The target is the flagellar biosynthesis protein FlgN from unclassified candidate division Zixibacteria.

Target sequence: MSSLVSQLIEVINKEITCLERFLTLLSQEQKLLVENDIDSLQRSGNDQQRIIWDARKLEEDRIKLTDCLAEKLKIERGEVNISKLIELVEESYSAKLRELHSTLSSLYAKLERQRKKNEFLIRQSMKYVDQSIKIFLGLEKEDQNYSASQRRNQKVQTEKITTQLV

Starting minibinder sequence: RRERREEARERRRRSSEELEEEGKKLIERLKELRELAGDDGDDLDAAIEAWEDLWERNKYADRFIAELIEDIDDDEAEEELE

Predicted complex (target, then binder):
């Protein structure tokens, strides 16, 4: 019993460490979005997926431990969570689990706030690209019967816009 | 009250769905503009792919974080260290 709870606490600590690294990457991504550093943004995205994969593997380990605890406590699988264990384990473990629960709650909120900031910046960047291309191609004016001179000017402007986007 | 908490959750869900829909429309529109650019759009392909990939990864991260938050909200306990 206490061995399983100790292992669970260890896994949760590893999960917190993993998610703190995730938060750091998201904060760095915000800066890269402001700088429009597309190459570094792609590398950041790959690193984020790897961190999420690591966190999911730790979640699998946590679920295995909570399933074992549920069997020993005669509780239905899937109903064992940190809050339930806080009520069922000895005080030394209960105190630690309360601390971890508070840390996780705070960390999840920080992740959500940072992710929402990054999502907004990504959408704003895509809107800017869309508007730039539409203006260059003359589509914003909805001119389906544009003149040949407009075509020649669009070719020159496309080259300039493309250089800015890449 | 609990009614106000659920109203706040519903507003967040509705806002998140609207933002996701906006992102999908922007990506689809960028692809349409790429096709219209023809030969002039070769360099745009790399940029559009990068933005589409970035948006998809952000959506994946959003879903992961939403799962974490739902798990802790299902506890219905706001843990106190006191």
């Amino acid at each position: 019993m206490s061995s399983l709870v100790s292992q669970l606490i260890e896994v949760i600590n590893k999960e917190i460490t993993c998610l703190e690294r995730f938060l750091t990457l998201l904060s760095q991504e915000q800066k890269l979005l402001v700088e429009n550093d597309i190459d570094s943004l792609q590398r950041s995205g790959n690193d984020q997926q790897r961190i999420i994969w690591d966190a999911r593997k730790l979640e699998e380990d946590r679920i295995k431990l909570t399933d074992c605890l549920a069997e020993k406590l005669k509780i239905e699988r899937g109903e064992v969570n940190i809050s339930k264990l806080i009520e069922l384990v000895e005080e030394s473990y209960s105190a630690k689990l309360r601390e971890l629960h508070s840390t996780l709650s705070s960390l999840y909120a920080k992740l959500e706030r940072q992710r929402k900031k990054n999502e907004f910046l990504i959408r704003q960047s895509m809107k800017y690209v869309d508007q730039s291309i539409k203006i260059f191609l003359g589509l914003e004016k909805e001119d389906q019967n544009y003149s040949a001179s407009q075509r020649r000017n669009q070719k020159v402007q496309t080259e300039k816009i493309t250089t800015q986007l890449v | 009250r609990r009614e106000r908490r659920e109203e706040a959750r519903e507003r967040r869900r509705r806002s998140s769905e609207e933002l996701e829909e906006e992102g999908k429309k922007l990506i689809e529109r960028l692809k349409e503009l790429r096709e219209l650019a023809g030969d002039d759009g070769d360099d745009l392909d790399a940029a559009i792919e990068a933005w589409e990939d970035l948006w998809e990864r952000n959506k994946y991260a959003d879903r992961f974080i939403a799962e974490l938050i739902e798990d802790i909200d299902d506890d219905e306990a706001e843990e106190e260290l006191e």

All structures here are modelled, and their effects on binding are predicted rather than measured.

L26V+L30R+D40Q+D62N in the binder, compared with the starting parent sequence, produces looser predicted binding. The binder's Leu26 and Leu30 lie against target Met126, Lys127, Val129 and Asp130, whereas Val26 loses contact and Arg30 only grazes this surface. Binder Asn62 replaces a salt bridge to target Arg115 with a hydrogen bond, and the pose shifts. Lost packing and lost charge pairing could both contribute.

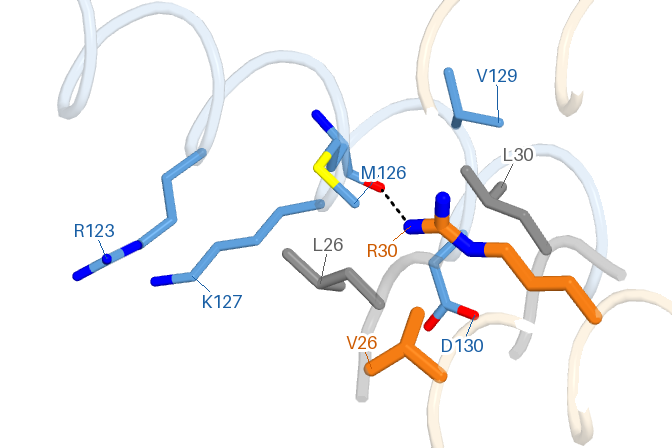
L30R and L26V beside target Met126, Lys127, Val129 and Asp130, with old side chains gray, new ones orange and target residues blue. Dashes in these pictures mark polar contacts in a single prediction; only those that persist from model to model count as bonds in the text.

Model output for L33P shows essentially unaltered binding to the target. Binder Leu33 touches target Asp130, Ile133, Lys134 and Leu137, while proline keeps only Ile133. Proline also tends to disturb helices, so the contacts do not explain this tolerance. The change is not kept.

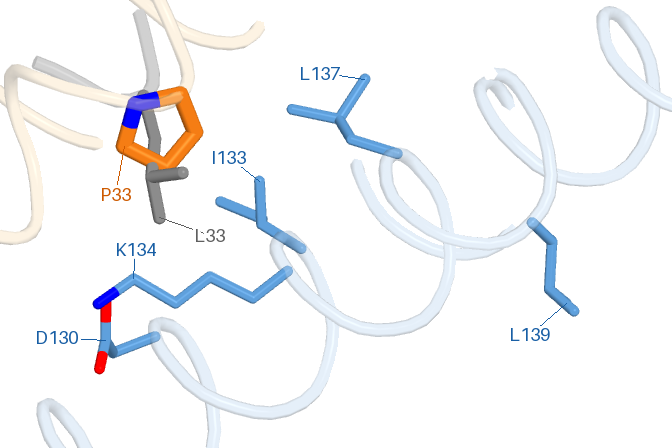
L33P beside target Asp130, Ile133, Lys134 and Leu137.

Predicted binding by the L26E variant resembles that of the parent sequence, which stays. Glutamate keeps target Met126 and exchanges Lys127 for Arg123. Its methylenes may replace some leucine packing, while its charge suits these basic neighbours.

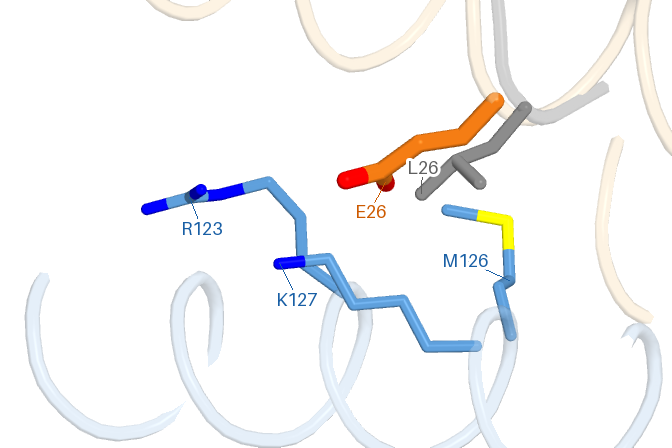
L26E beside target Arg123, Met126 and Lys127.

W55Y, compared with the parent sequence, produces equivalent computed binding and is not adopted. The smaller ring holds target Met126 but gives up Ile122, while binder Tyr60 gains a hydrogen bond to target Arg56. The gain may offset the lost packing.

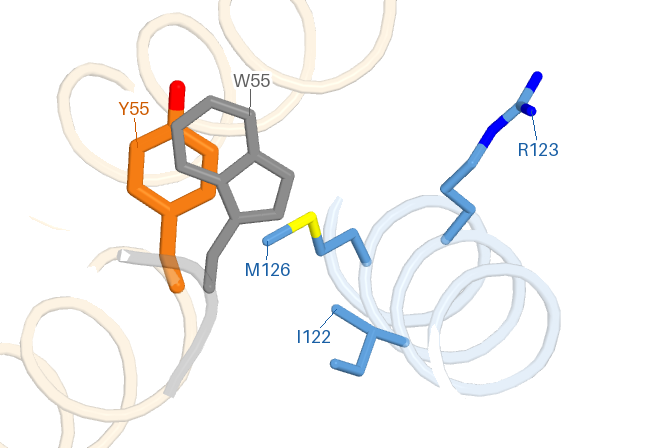
W55Y beside target Ile122, Arg123 and Met126.

For D40Q, the model reports much the same binding. Binder Asp40 only brushes target Lys155 and Thr158, and glutamine finds no lasting partner, so there is probably little to lose. Aspartate stays.

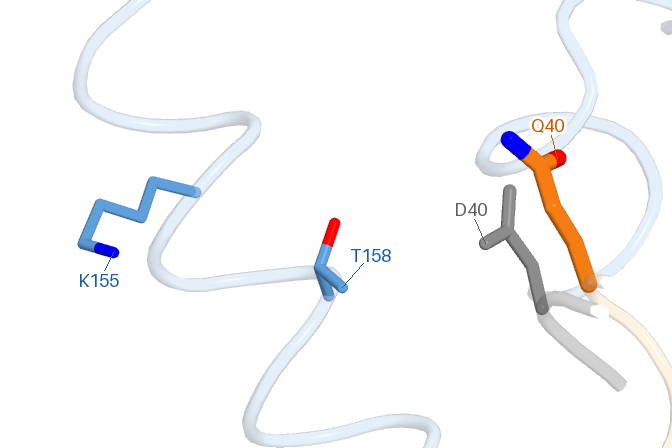
D40Q near target Lys155 and Thr158.

Predicted binding by the E22A+L30K+L54E+L68F candidate trails that of the parent sequence. In a shifted pose, binder Ala22 forfeits salt bridges to target Arg123 and Lys127, and binder Lys30 leaves target Val129 and Asp130. Binder Glu54 brings a negative charge close to target Glu29, while binder Phe68 trades target Tyr108 for Glu15. Any of these could be costly, though this is again a setback involving a charge in place of binder Leu30.

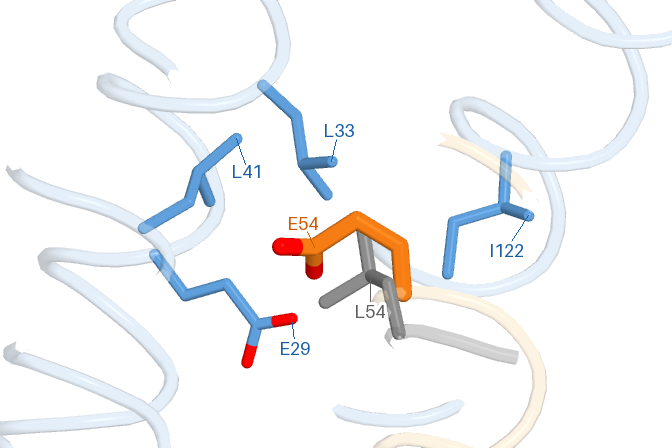
L54E among target Glu29, Leu33, Leu41 and Ile122.

R29Y, set against the parent sequence, produces far looser predicted binding. Binder Arg29 forms a salt bridge with target Asp130, despite the like charge of target Lys134 nearby. With tyrosine, the binder cannot be placed reliably. A neutral ring cannot supply that ion pair, which may be the cause.

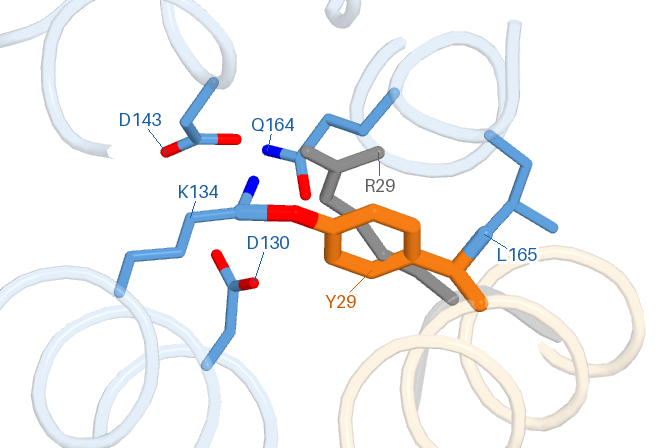
R29Y with target Asp130 and Lys134.

Model output for F64Q shows severely impaired binding. Binder Phe64 sits among target Leu19, Phe22, Ile52, Ala55 and Arg56, a largely nonpolar patch. The glutamine variant yields no trustworthy complex, plausibly because an amide is costly to bury there.

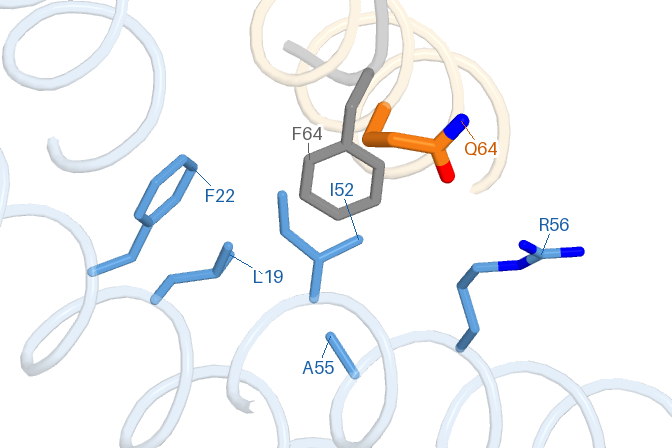
F64Q with target Leu19, Phe22, Ile52, Ala55 and Arg56.

Predicted binding by the F64L variant surpasses that of the parent sequence. Of the ring's target contacts, leucine retains only Arg56, but binder Leu54 now reaches target Glu29, and binder Arg57 hydrogen-bonds to target Gln48 instead of Asn46. Taken with the glutamine result, this suggests that a smaller side chain helps the helix settle, provided it stays hydrophobic. This candidate becomes the parent sequence.

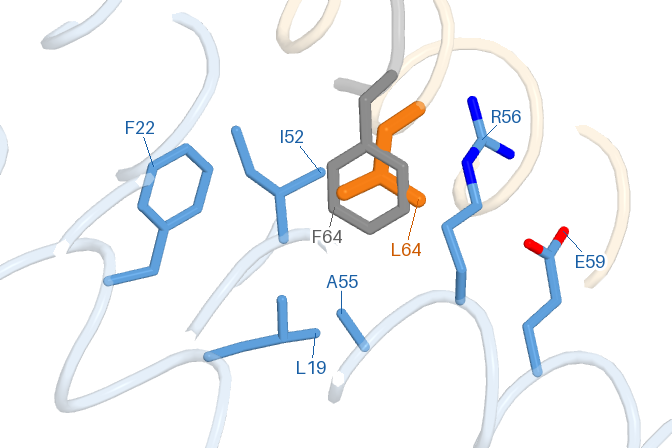
F64L beside target Leu19, Phe22, Ile52 and Arg56.

R29Y, compared with this new parent sequence, produces much looser computed binding. The salt bridge to target Asp130 disappears, and tyrosine finds no stable contact in its place. A large loss in both backgrounds supports the importance of that charge pair.

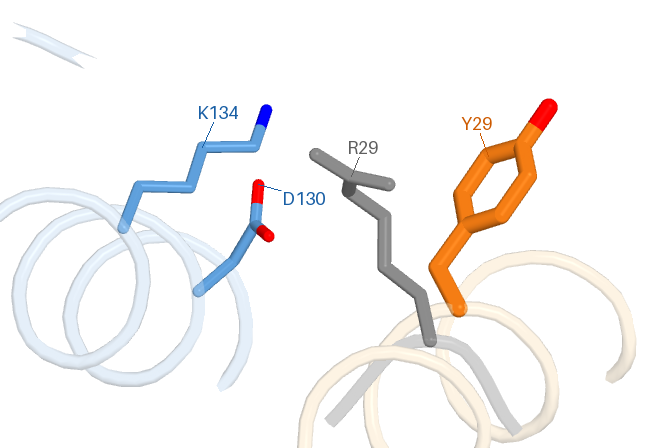
R29Y near target Asp130 and Lys134.

For N58I, the model gives greatly impaired binding. Binder Asn58 rests against target Arg115 and Glu119, hydrogen-bonding to both the backbone and side chain of the arginine. An isoleucine side chain cannot make such bonds, which may be why no dependable pose emerges.

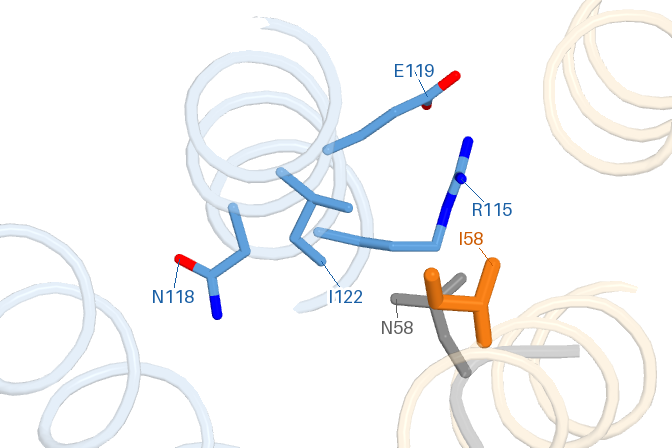
N58I with target Arg115, Asn118, Glu119 and Ile122.

Modelled binding by the L36A+A61L+D71E+D73Q candidate resembles that of the parent sequence. Binder Leu61 adds target Leu26 and Ile52 to the contacts alanine makes, but binder Ala36 no longer reaches target Leu137. Binder Glu71 preserves the salt bridge to target Arg62, and binder Gln73 loses only a glancing contact with target Asn81. Gains and losses may cancel, and the set is not kept.

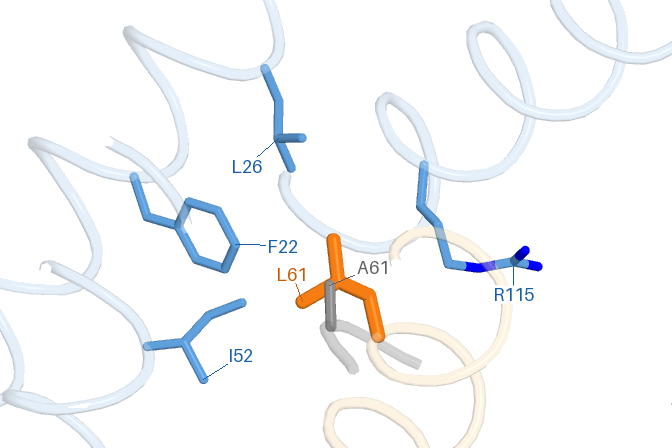
A61L among target Phe22, Leu26, Ile52 and Arg115.

R2Y+E67N+A77F+L81K, relative to the parent sequence, produces far looser predicted binding. Binder Asn67 exchanges a salt bridge to target Arg56 for a hydrogen bond to Glu59. Binder Lys81 loses leucine's packing against target Glu112 and its backbone hydrogen bond to target Lys116, and neither new aromatic ring engages the target. The changes at 67 and 81 are reasonable suspects, but neither is tested alone.

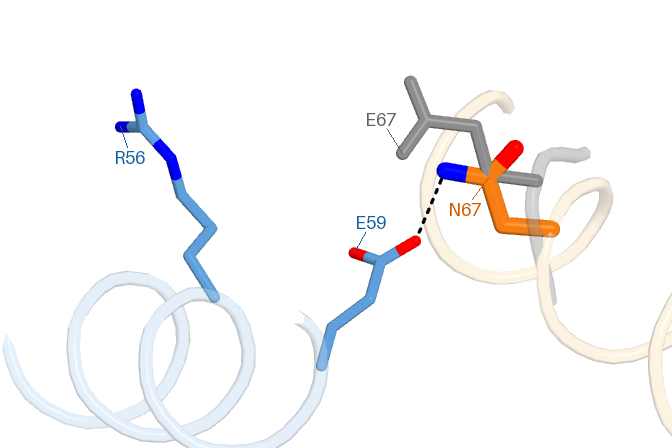
E67N beside target Arg56 and Glu59.

Model output for L68I shows sharply impaired binding. Binder Leu68 lies against target Leu19 and Tyr108, whereas isoleucine merely skims Arg62. The salt bridge from binder Glu67 to target Arg56 also goes. Since the side chains are isomers, shape is the likely issue: isoleucine branches closer to the backbone.

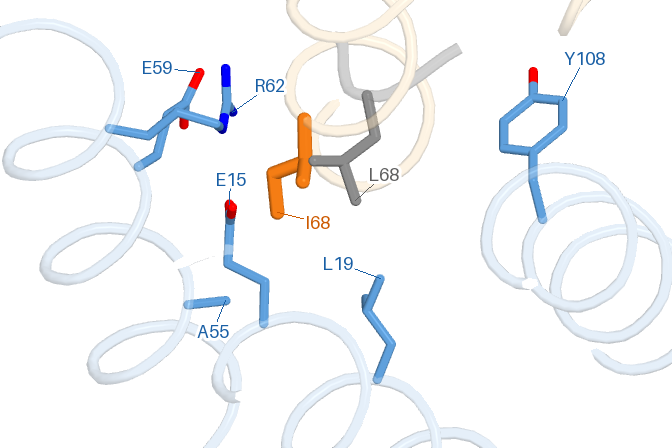
L68I with target Leu19, Arg62 and Tyr108.

Predicted binding by the R57Q variant is close to that of the parent sequence, which is retained. Binder Arg57 runs along target Gly45, Gln48, Gln49 and Ile52, while glutamine touches only Gln48 and drops the hydrogen bond to it. Extensive as they look, the arginine's contacts seem to add little net benefit.

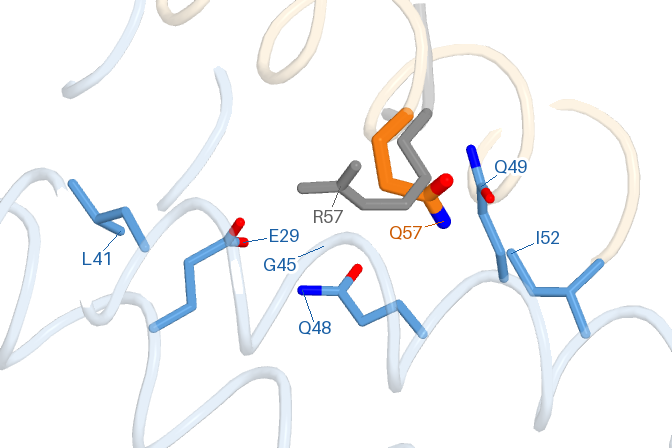
R57Q beside target Gly45, Gln48, Gln49 and Ile52.

L54Y, compared with the parent sequence, produces much looser modelled binding. Binder Leu54 fits between target Glu29, Leu41 and Ile122, and with tyrosine no convincing arrangement is found. The long, rigid ring with its polar tip may simply not fit this niche.

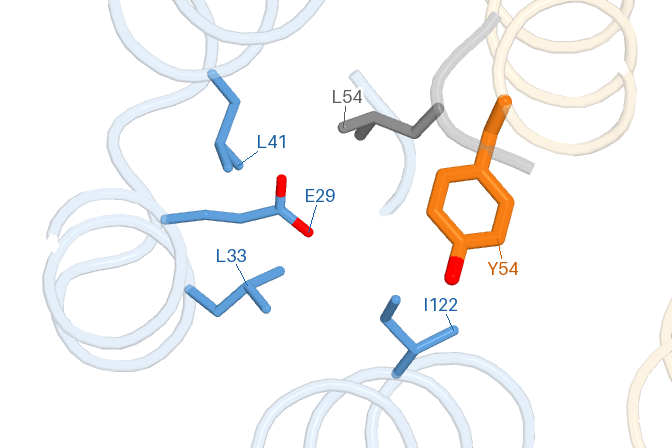
L54Y with target Glu29, Leu33, Leu41 and Ile122.

For A37L+D43E+D71E+I72T, the model reports improved binding. Where binder Ala37 hardly reaches target Leu137, leucine nestles against Ile133, Phe136, Leu137 and Thr158. The longer binder Glu43 gains target Thr162, and binder Glu71 keeps the bridge to target Arg62. Binder Thr72 sheds some of isoleucine's packing but holds target Tyr108 and makes a backbone hydrogen bond with target His101. The added hydrophobic burial at 37 is an attractive explanation, though no candidate isolates it. All four changes enter the parent sequence.

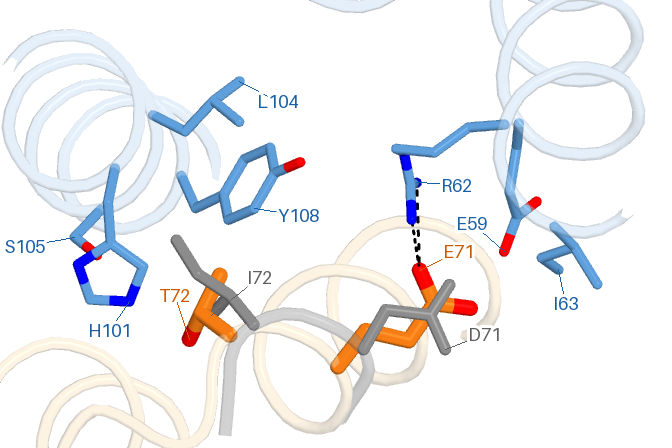
I72T and D71E beside target Glu59, Arg62, His101 and Tyr108.

Predicted binding by the L68I variant falls far behind that of the updated parent sequence. Binder Leu68 here contacts target Glu59 and Tyr108, and isoleucine leaves the binder without a reliable placement. Target Tyr108 is leucine's partner in both backgrounds, suggesting that the fit against this ring matters.

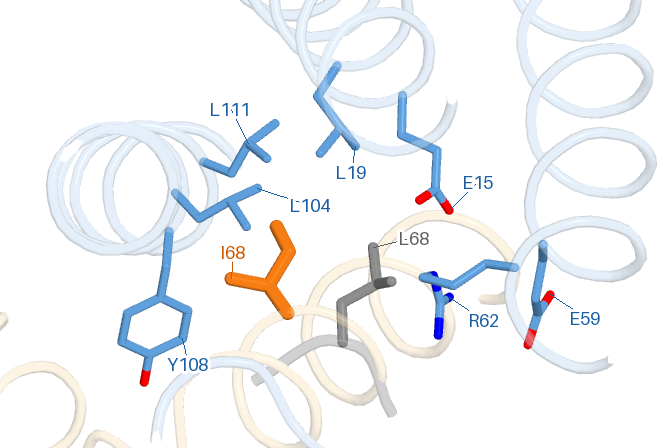
L68I with target Leu19, Glu59 and Tyr108.

The best design carries A37L+D43E+F64L+D71E+I72T. Its interface is modelled with confidence, and it is predicted to bind far better than the starting design.

Final sequence: RRERREEARERRRRSSEELEEEGKKLIERLKELRELLGDDGDELDAAIEAWEDLWERNKYADRLIAELIEETDDDEAEEELE

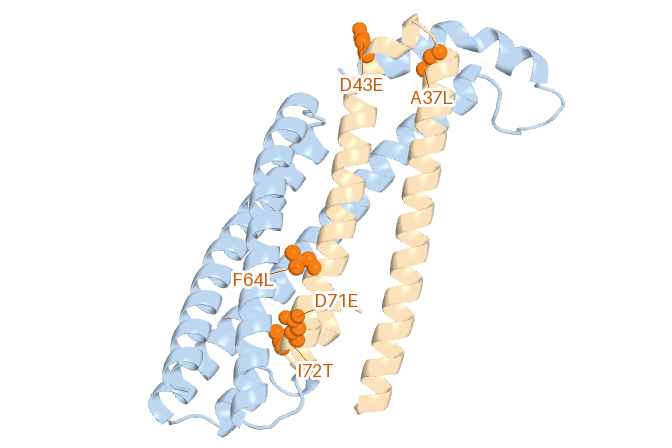
The whole final complex, with the target pale blue, the binder pale orange and side chains that differ from the start as orange spheres.

The predictions favor a binder that lays two helices along FlgN, combining aliphatic packing with a few specific polar anchors. On the first helix, they favor Arg29 paired with target Asp130, and probably leucines at 30, against target Val129, and at 37, against target Ile133, Phe136 and Leu137. Evidence for these leucines comes only from combined changes.

On the second helix, they favor Leu54 between target Leu41 and Ile122, Asn58 hydrogen-bonded to target Arg115, leucine over phenylalanine at 64, and Leu68 against target Tyr108. An acidic residue at binder position 67, facing target Arg56, may also help. Binder positions 26, 33, 40, 55 and 57 each tolerate the single change tried, without gain.

The changes to avoid in the binder are tyrosine at 29 or 54, isoleucine at 58 or 68, glutamine at 64 and, less certainly, a positive charge at 30 or a negative one at 54. In these models, hydrophobicity alone is not enough: a side chain also needs the shape of its site, and the polar anchors need to stay paired.